User: How can a nanobody grip a site made mostly of strands, where greasy and aromatic side chains lie among charged ones? The target is a nuclear transport factor 2 family protein from Actinomycetes.

Target: MSNADVVRAYYAALATGDFEAARTLTDPEIDFNIAPGFPAGGRYHGHVDLFEGFYPASFEAWSHIEVEVDEFLEFGDTVISLGRYVGTTRASNTEFSSPFAHVNRVRDGRLVAVHQYVDTLVLDRAIEGRPLALDENRRWVTRVTEPSAS

Starting nanobody: EVQLVESGGGLVQPGGSLRLSCAASGRIDDGSVMGWYRQAPGKGRELVAGILLIYDETGYADSVKGRFTISRDNAKNTLYLQMNSLRPEDTAVYYCAFLNLKFSAGGPGPQRYWGQGTLVTVSS

Here is the predicted structure of the unmutated complex.
């Protein structure tokens, strides 16, 4: 199972609410760094912090949320996931699509660290029921800008 | 916007060495990934080496591990790839790439930038 497959399996476990499977895919000392502007954002260390702290608190913001991955970049222990959070807010019933990047570190078939980058303004405005009018930033864009691309 | 210019490619014998350089114009912050990709004739681009700036850590594809070293010079805004013990299968166009993982809230989404490439040919 490749390191990208571990990350893929983790997202699948979360998508079906299989937190036991998700737990087995993480190191007991996992370092989980969530952007401060994300619901329940901050640093979490270990299984208890992550699965009994972060996820229950963060999921209170959404009636539905899922991860759509556009691309995995894999080198060494690092897997970078580029994608979007897509879902609906609980408080305002507002749909959103916000780009993210997850920097995942994988060792021995387990996630040992995750660092989240995400457009938190898109999420915050959706939570408030005032989504951004032109959401060109709802999609993670992996564009090639070549020197001769004119 | 970031512009990338590679240099240092050329013809080298098997077992030889080359050092590739990638001069970047524009801001490179700690939320960035800088890397080298290569594309052999008739194949897709593959990532061979990357440096993850938030942790100041490097990673390598198995095919080059122990032979290639990625590094950077912050003062010159330049990324390097030291390529040792070169083999014919290392023949490819090498591309510098920059990926900004941080993006302004509500601003342009994150993007990956490429240079024009520099050809490395390993042949006797």
């Amino acid at each position: 199972m490749s390191n990208a497959d571990v990350v893929r399996a983790y997202y699948a476990a979360l998508a079906t609410g299989d937190f036991e499977a998700a737990r087995t895919l993480t190191d007991p000392e996992i370092d989980f760094n969530i952007a401060p502007g994300f619901p329940a954002g901050g640093r979490y260390h270990g299984h208890v912090d992550l699965f009994e702290g972060f996820y229950p608190a963060s999921f209170e913001a959404w009636s539905h949320i899922e991860v759509e991955v556009d691309e995995f970049l894999e080198f060494g222990d690092t897997v970078i996931s580029l994608g979007r959070y897509v879902g609906t807010t609980r408080a305002s019933n507002t749909e959103f699509s916000s780009p993210f990047a997850h920097v995942n570190r994988v060792r021995d078939g387990r996630l040992v660290a995750v660092h989240q980058y995400v457009d938190t303004l898109v999420l915050d405005r959706a939570i408030e029921g005032r989504p951004l009018a032109l959401d060109e930033n709802r999609r993670w864009v992996t564009r090639v800008t070549e020197p001769s691309a004119s | 916007e970031v512009q990338l210019v590679e240099s240092g490619g050329g013809l080298v014998q098997p077992g030889g060495s080359l050092r590739l350089s990638c001069a970047a114009s524009g801001r490179i912050d700690d939320g960035s990934v800088m890397g080298w990709y290569r594309q052999a004739p008739g194949k897709g681009r593959e990532l061979v080496a990357g440096i993850l700036l938030i942790y100041d850590e490097t990673g390598y594809a198995d095919s080059v591990k122990g032979r290639f070293t990625i590094s950077r010079d912050n003062a010159k805004n330049t990324l390097y790839l030291q390529m040792n013990s070169l083999r014919p299968e290392d023949t490819a166009v090498y591309y510098c790439a920059f990926l900004n993982l941080k993006f302004s809230a509500g601003g342009p989404g994150p993007q990956r930038y490429w240079g024009q490439g520099t050809l490395v040919t390993v042949s006797s």

Expert: It has to cover the nonpolar surface while accommodating the charges. Every structure and effect on binding here is a computational judgment, not a measurement. Numbering runs sequentially along each chain, not by an antibody scheme.

User: The first trial is G31->E/G107->A. These glycines, in CDR1 and CDR3, only graze target Y117 and D119, respectively. True or false: predicted binding is weaker than at the start.

Expert: False; it is predicted to be tighter, and this becomes the current lead. Binder E31 lies against target Y117 and hydrogen-bonds to it, while A107 makes little contact. A carboxylate suits a tyrosine hydroxyl, though neither replacement is tested alone.

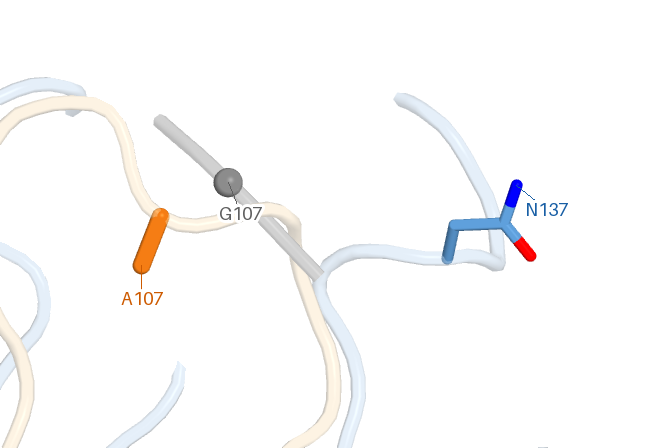
G107->A near target N137, with the old side chain gray, the new one orange and target residues blue. Only one of the repeated predictions is pictured each time, with dashes for its possible hydrogen bonds; some don't hold up in repeat predictions, and the text doesn't count them.

User: In CDR2, G50 skims target F75, and L52 rests on target F75, T78 and I80. What happens to binding with G50->N/L52->P?

Expert: It likely drops sharply, so the lead stays. Both new residues contact only target F75. Proline may sacrifice leucine's nonpolar reach, and asparagine may be too polar here.

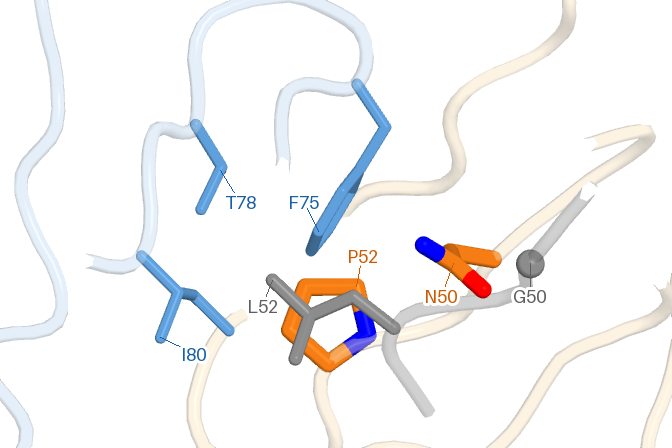
G50->N/L52->P beside target F75, T78 and I80.

User: V33 in CDR1 touches target F75; L101 in CDR3 touches target I80 and Y117. Is V33->L/L101->P an improvement or a regression?

Expert: A large predicted regression, and it is dropped. Binder L33 gains target I80 while P101 loses it. Proline, lacking a backbone NH, may also distort the loop.

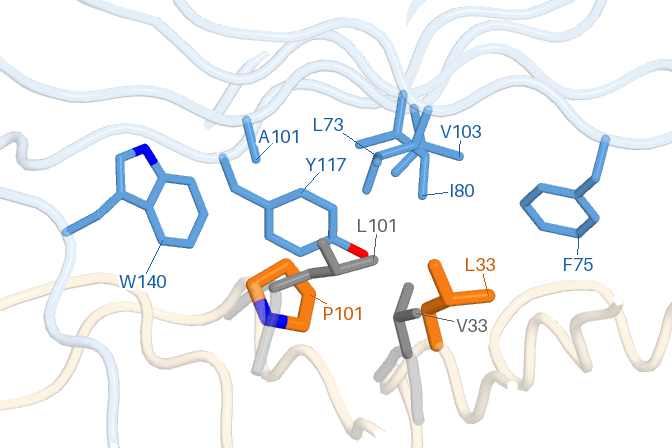
V33->L/L101->P among target F75, I80 and Y117.

User: L52->A/P110->R alters that CDR2 leucine and a CDR3 proline lying against target W140. True or false: it binds less tightly than the current lead.

Expert: True, by prediction, so the lead holds. Binder A52 keeps only target F75. Binder R110 trades target W140 for L82 and a hydrogen bond to the G83 backbone, which may not repay the lost nonpolar contact.

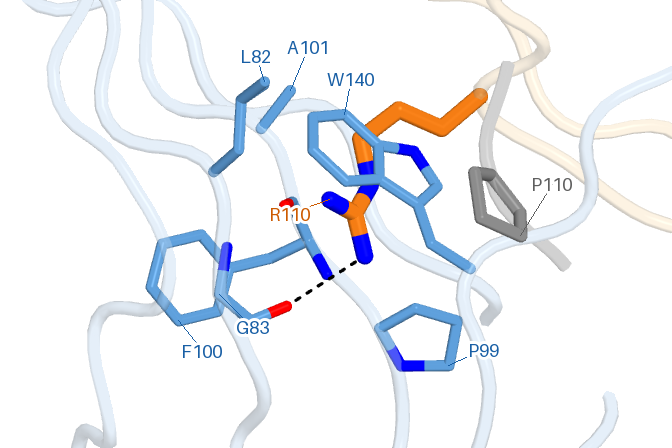
P110->R near target L82, G83 and W140, with the old binder overlaid on the new pose.

User: Binder E57 touches target F75, hydrogen-bonds to T78 and pairs with R105, but sits near negatively charged D77. Binder F103 covers target P99, F100 and Y117 through D119. What happens with E57->Y/F103->I?

Expert: Binding likely goes up, and this becomes the current lead. The pose shifts: binder Y57 leans on target R105, I103 keeps target P99, F100 and V118, and binder L101 gains target V103. Relieving charge repulsion may outweigh losing the salt bridge, but either replacement could be responsible.

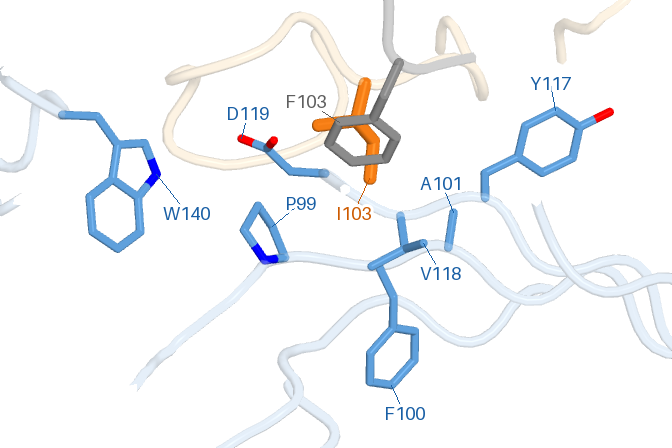
F103->I beside target P99, F100, Y117 and V118.

User: In CDR3, L99 touches target L82, and L101 now spans target I80, V103 and Y117. Is L99->T/L101->V an improvement or a regression?

Expert: A predicted regression, so both leucines stay. In a shifted pose, binder T99 meets target L73, and V101 retains only target I80. Shorter side chains probably cover this greasy surface less well.

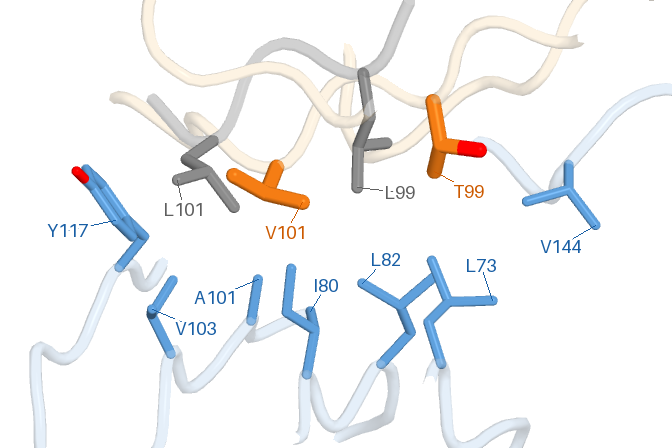
L99->T/L101->V near target L73, I80 and L82.

User: L101->V/P108->L changes the same L101 along with a CDR3 proline that brushes target P99. True or false: binding weakens.

Expert: True, in the model, and neither is kept. Binder V101 contacts target I80, A101 and Y117, and L108 reaches target W140. Losing target V103 and the hydrogen bond from binder E31 may explain the decline.

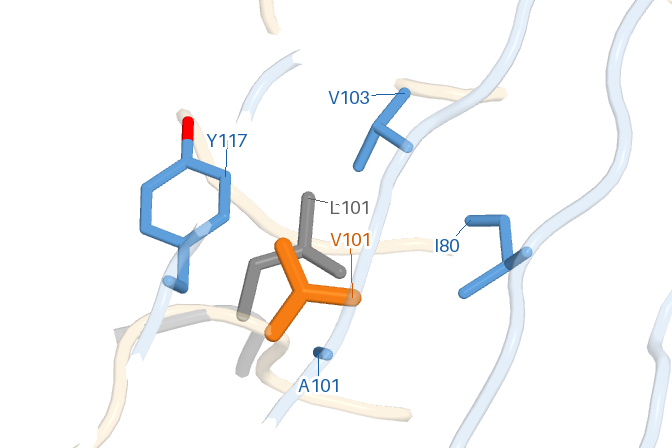
L101->V among target I80, A101, V103 and Y117.

User: In CDR3, the G106 backbone hydrogen-bonds to target D119, and R112 forms a salt bridge with target E71. What happens with G106->D/R112->L?

Expert: Binding likely falls steeply, and the lead stands. The binder shifts, leaving D106 without a stable partner, while L112 makes backbone hydrogen bonds with target V141 and R143. Both original polar links disappear, and aspartate may be repelled by target D119.

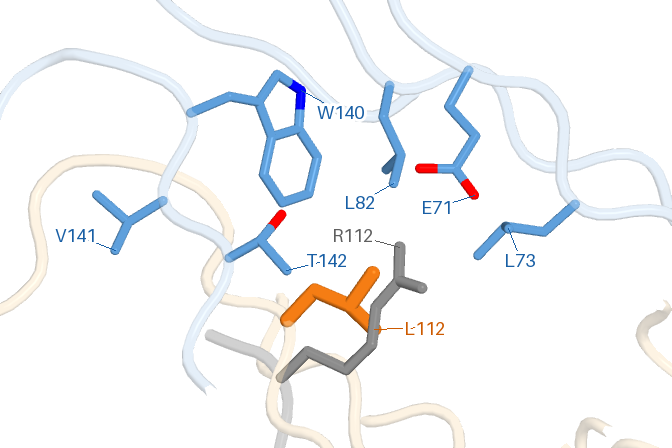
R112->L near target E71, L73 and V141.

User: CDR3 residues G109 and P110 make only glancing contact, the first with target P99, the second with target L82, F100 and A101. Is G109->A/P110->I an improvement or a regression?

Expert: A computed regression, so it is set aside. The pose moves, both new residues engage target V141, and I110 also meets target P99 and W140. These added contacts do not explain the result.

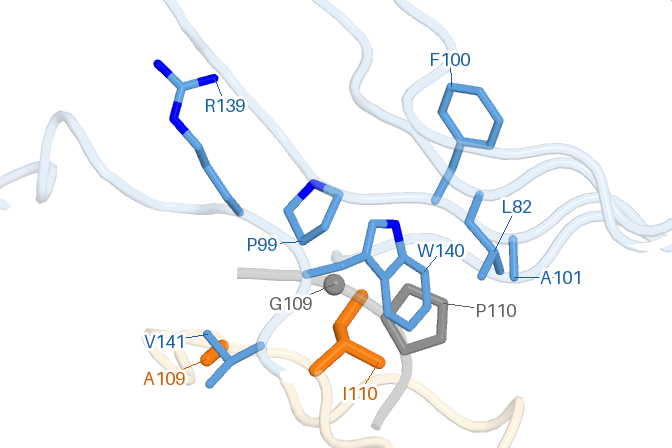
G109->A/P110->I beside target P99, W140 and V141.

User: In CDR2, I51 grazes target F75, and Y57 rests on target R105. True or false: I51->T/Y57->H binds less tightly than the current lead.

Expert: False; predicted binding is roughly equal, and the lead is unchanged. Binder T51 remains peripheral, while H57 lies against target R105 and adds a hydrogen bond. Either ring seems adequate there.

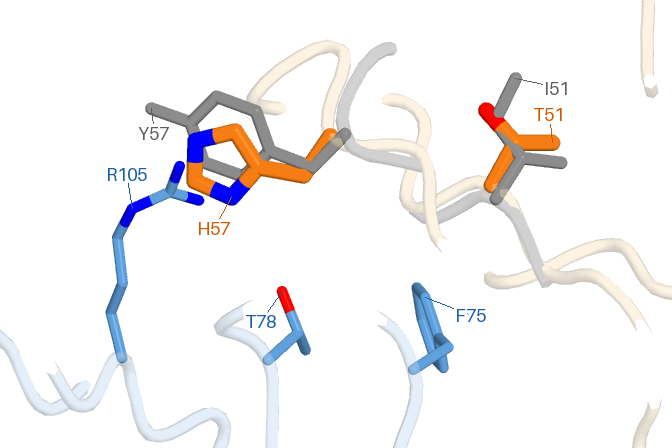
I51->T/Y57->H near target F75, T78 and R105.

User: T58 in CDR2 skims target F75 and G76, while G106 bonds to target D119. What happens with T58->D/G106->S?

Expert: Binding likely goes down, so neither carries forward. The pose changes, and neither new residue holds a lasting contact. Glycine may permit a backbone shape needed to reach target D119.

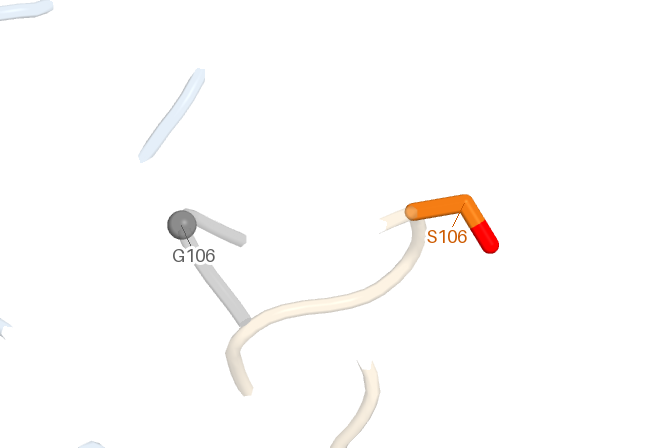
G106->S, with the old binder overlaid on the new pose and no target residue close enough to draw.

User: Binder E31 hydrogen-bonds to target Y117, and G50 lightly touches target F75. Is E31->S/G50->V an improvement or a regression?

Expert: A large predicted regression, leaving the lead in place. Binder S31 still touches target Y117 but lacks the hydrogen bond. Binder V50 presses on target F75 as binder V33 loses it. As with asparagine, a side chain at position 50 may crowd its neighbours.

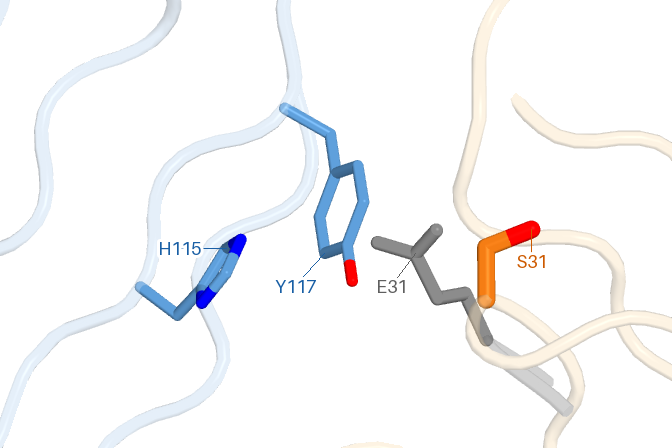
E31->S beside target H115 and Y117.

User: Binder Y57 leans on target R105, and P108 brushes target P99. True or false: Y57->M/P108->E weakens binding.

Expert: False; modelled binding is about the same, and the lead remains. Binder M57 and E108 keep those respective contacts, suggesting that position 57 needs no ring and 108 can tolerate a charge.

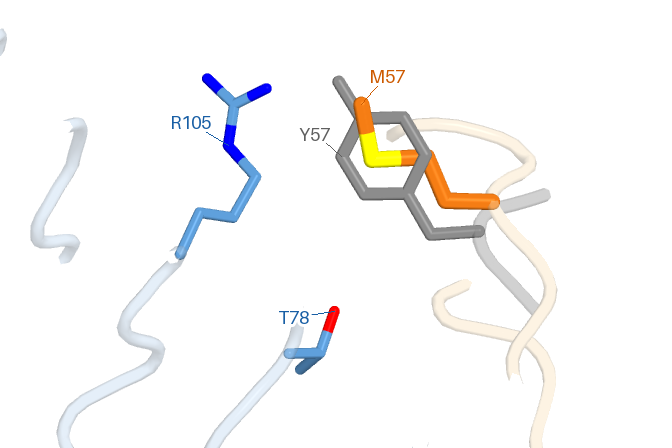
Y57->M near target T78 and R105.

User: Binder T58 sits at the edge of target F75 and G76, and L101 covers target I80, V103 and Y117. What happens with T58->V/L101->Y?

Expert: Binding likely declines, so the pair is dropped. Both keep their partners, but the pose shifts, costing binder E31 its hydrogen bond and Y57 its contact with target R105. Tyrosine may be too bulky at 101.

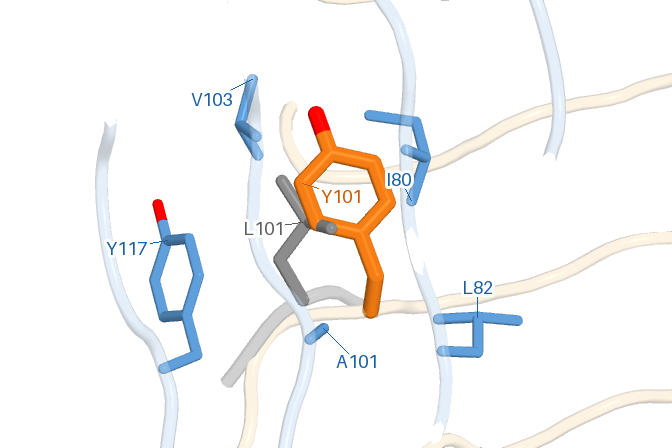
L101->Y among target I80, V103 and Y117.

User: Binder G106 bonds to target D119, and P108 grazes target P99. Is G106->W/P108->N an improvement or a regression?

Expert: A predicted regression, and it is not kept. Binder N108 makes little contact, while W106 spreads over target P99 through A101, Y117 and V118. The bond to target D119 goes, and binder E31, L101 and K102 lose contacts as the pose moves, suggesting that tryptophan displaces more useful interactions.

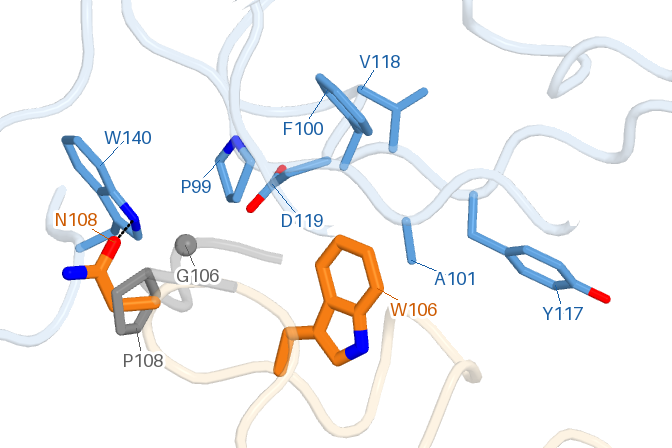
G106->W/P108->N near target P99, Y117 and D119, with the old binder overlaid on the new pose.

User: Which design is best overall?

Expert: The one carrying G31->E/E57->Y/F103->I/G107->A, predicted to bind far better than the start, with a confidently modelled interface.

Its sequence: EVQLVESGGGLVQPGGSLRLSCAASGRIDDESVMGWYRQAPGKGRELVAGILLIYDYTGYADSVKGRFTISRDNAKNTLYLQMNSLRPEDTAVYYCAFLNLKISAGAPGPQRYWGQGTLVTVSS

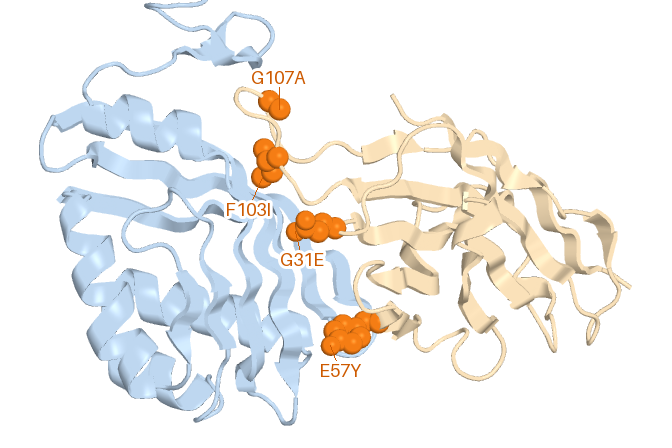
The whole final complex, with the target pale blue, the binder pale orange and side chains that differ from the start as orange spheres.

User: What does this target want from a binder?

Expert: The predictions favor medium-sized aliphatic side chains across the strands: binder V33, L47 and L52 on target F75, L99 on target L82, L101 on target I80, V103 and Y117, and I103 on target P99, F100 and V118. Polar links accompany them, from binder E31 to target Y117, the G106 backbone to target D119, and R112 to target E71. At binder position 57, tyrosine, histidine and methionine all appear to suit target R105.

Because replacements come in pairs, individual preferences are inferences. Still, the predictions favor keeping glycine at binder positions 50 and 106 and proline at 110. They argue against shortening L52, putting proline, valine or tyrosine at 101, or trading the polar links for extra bulk.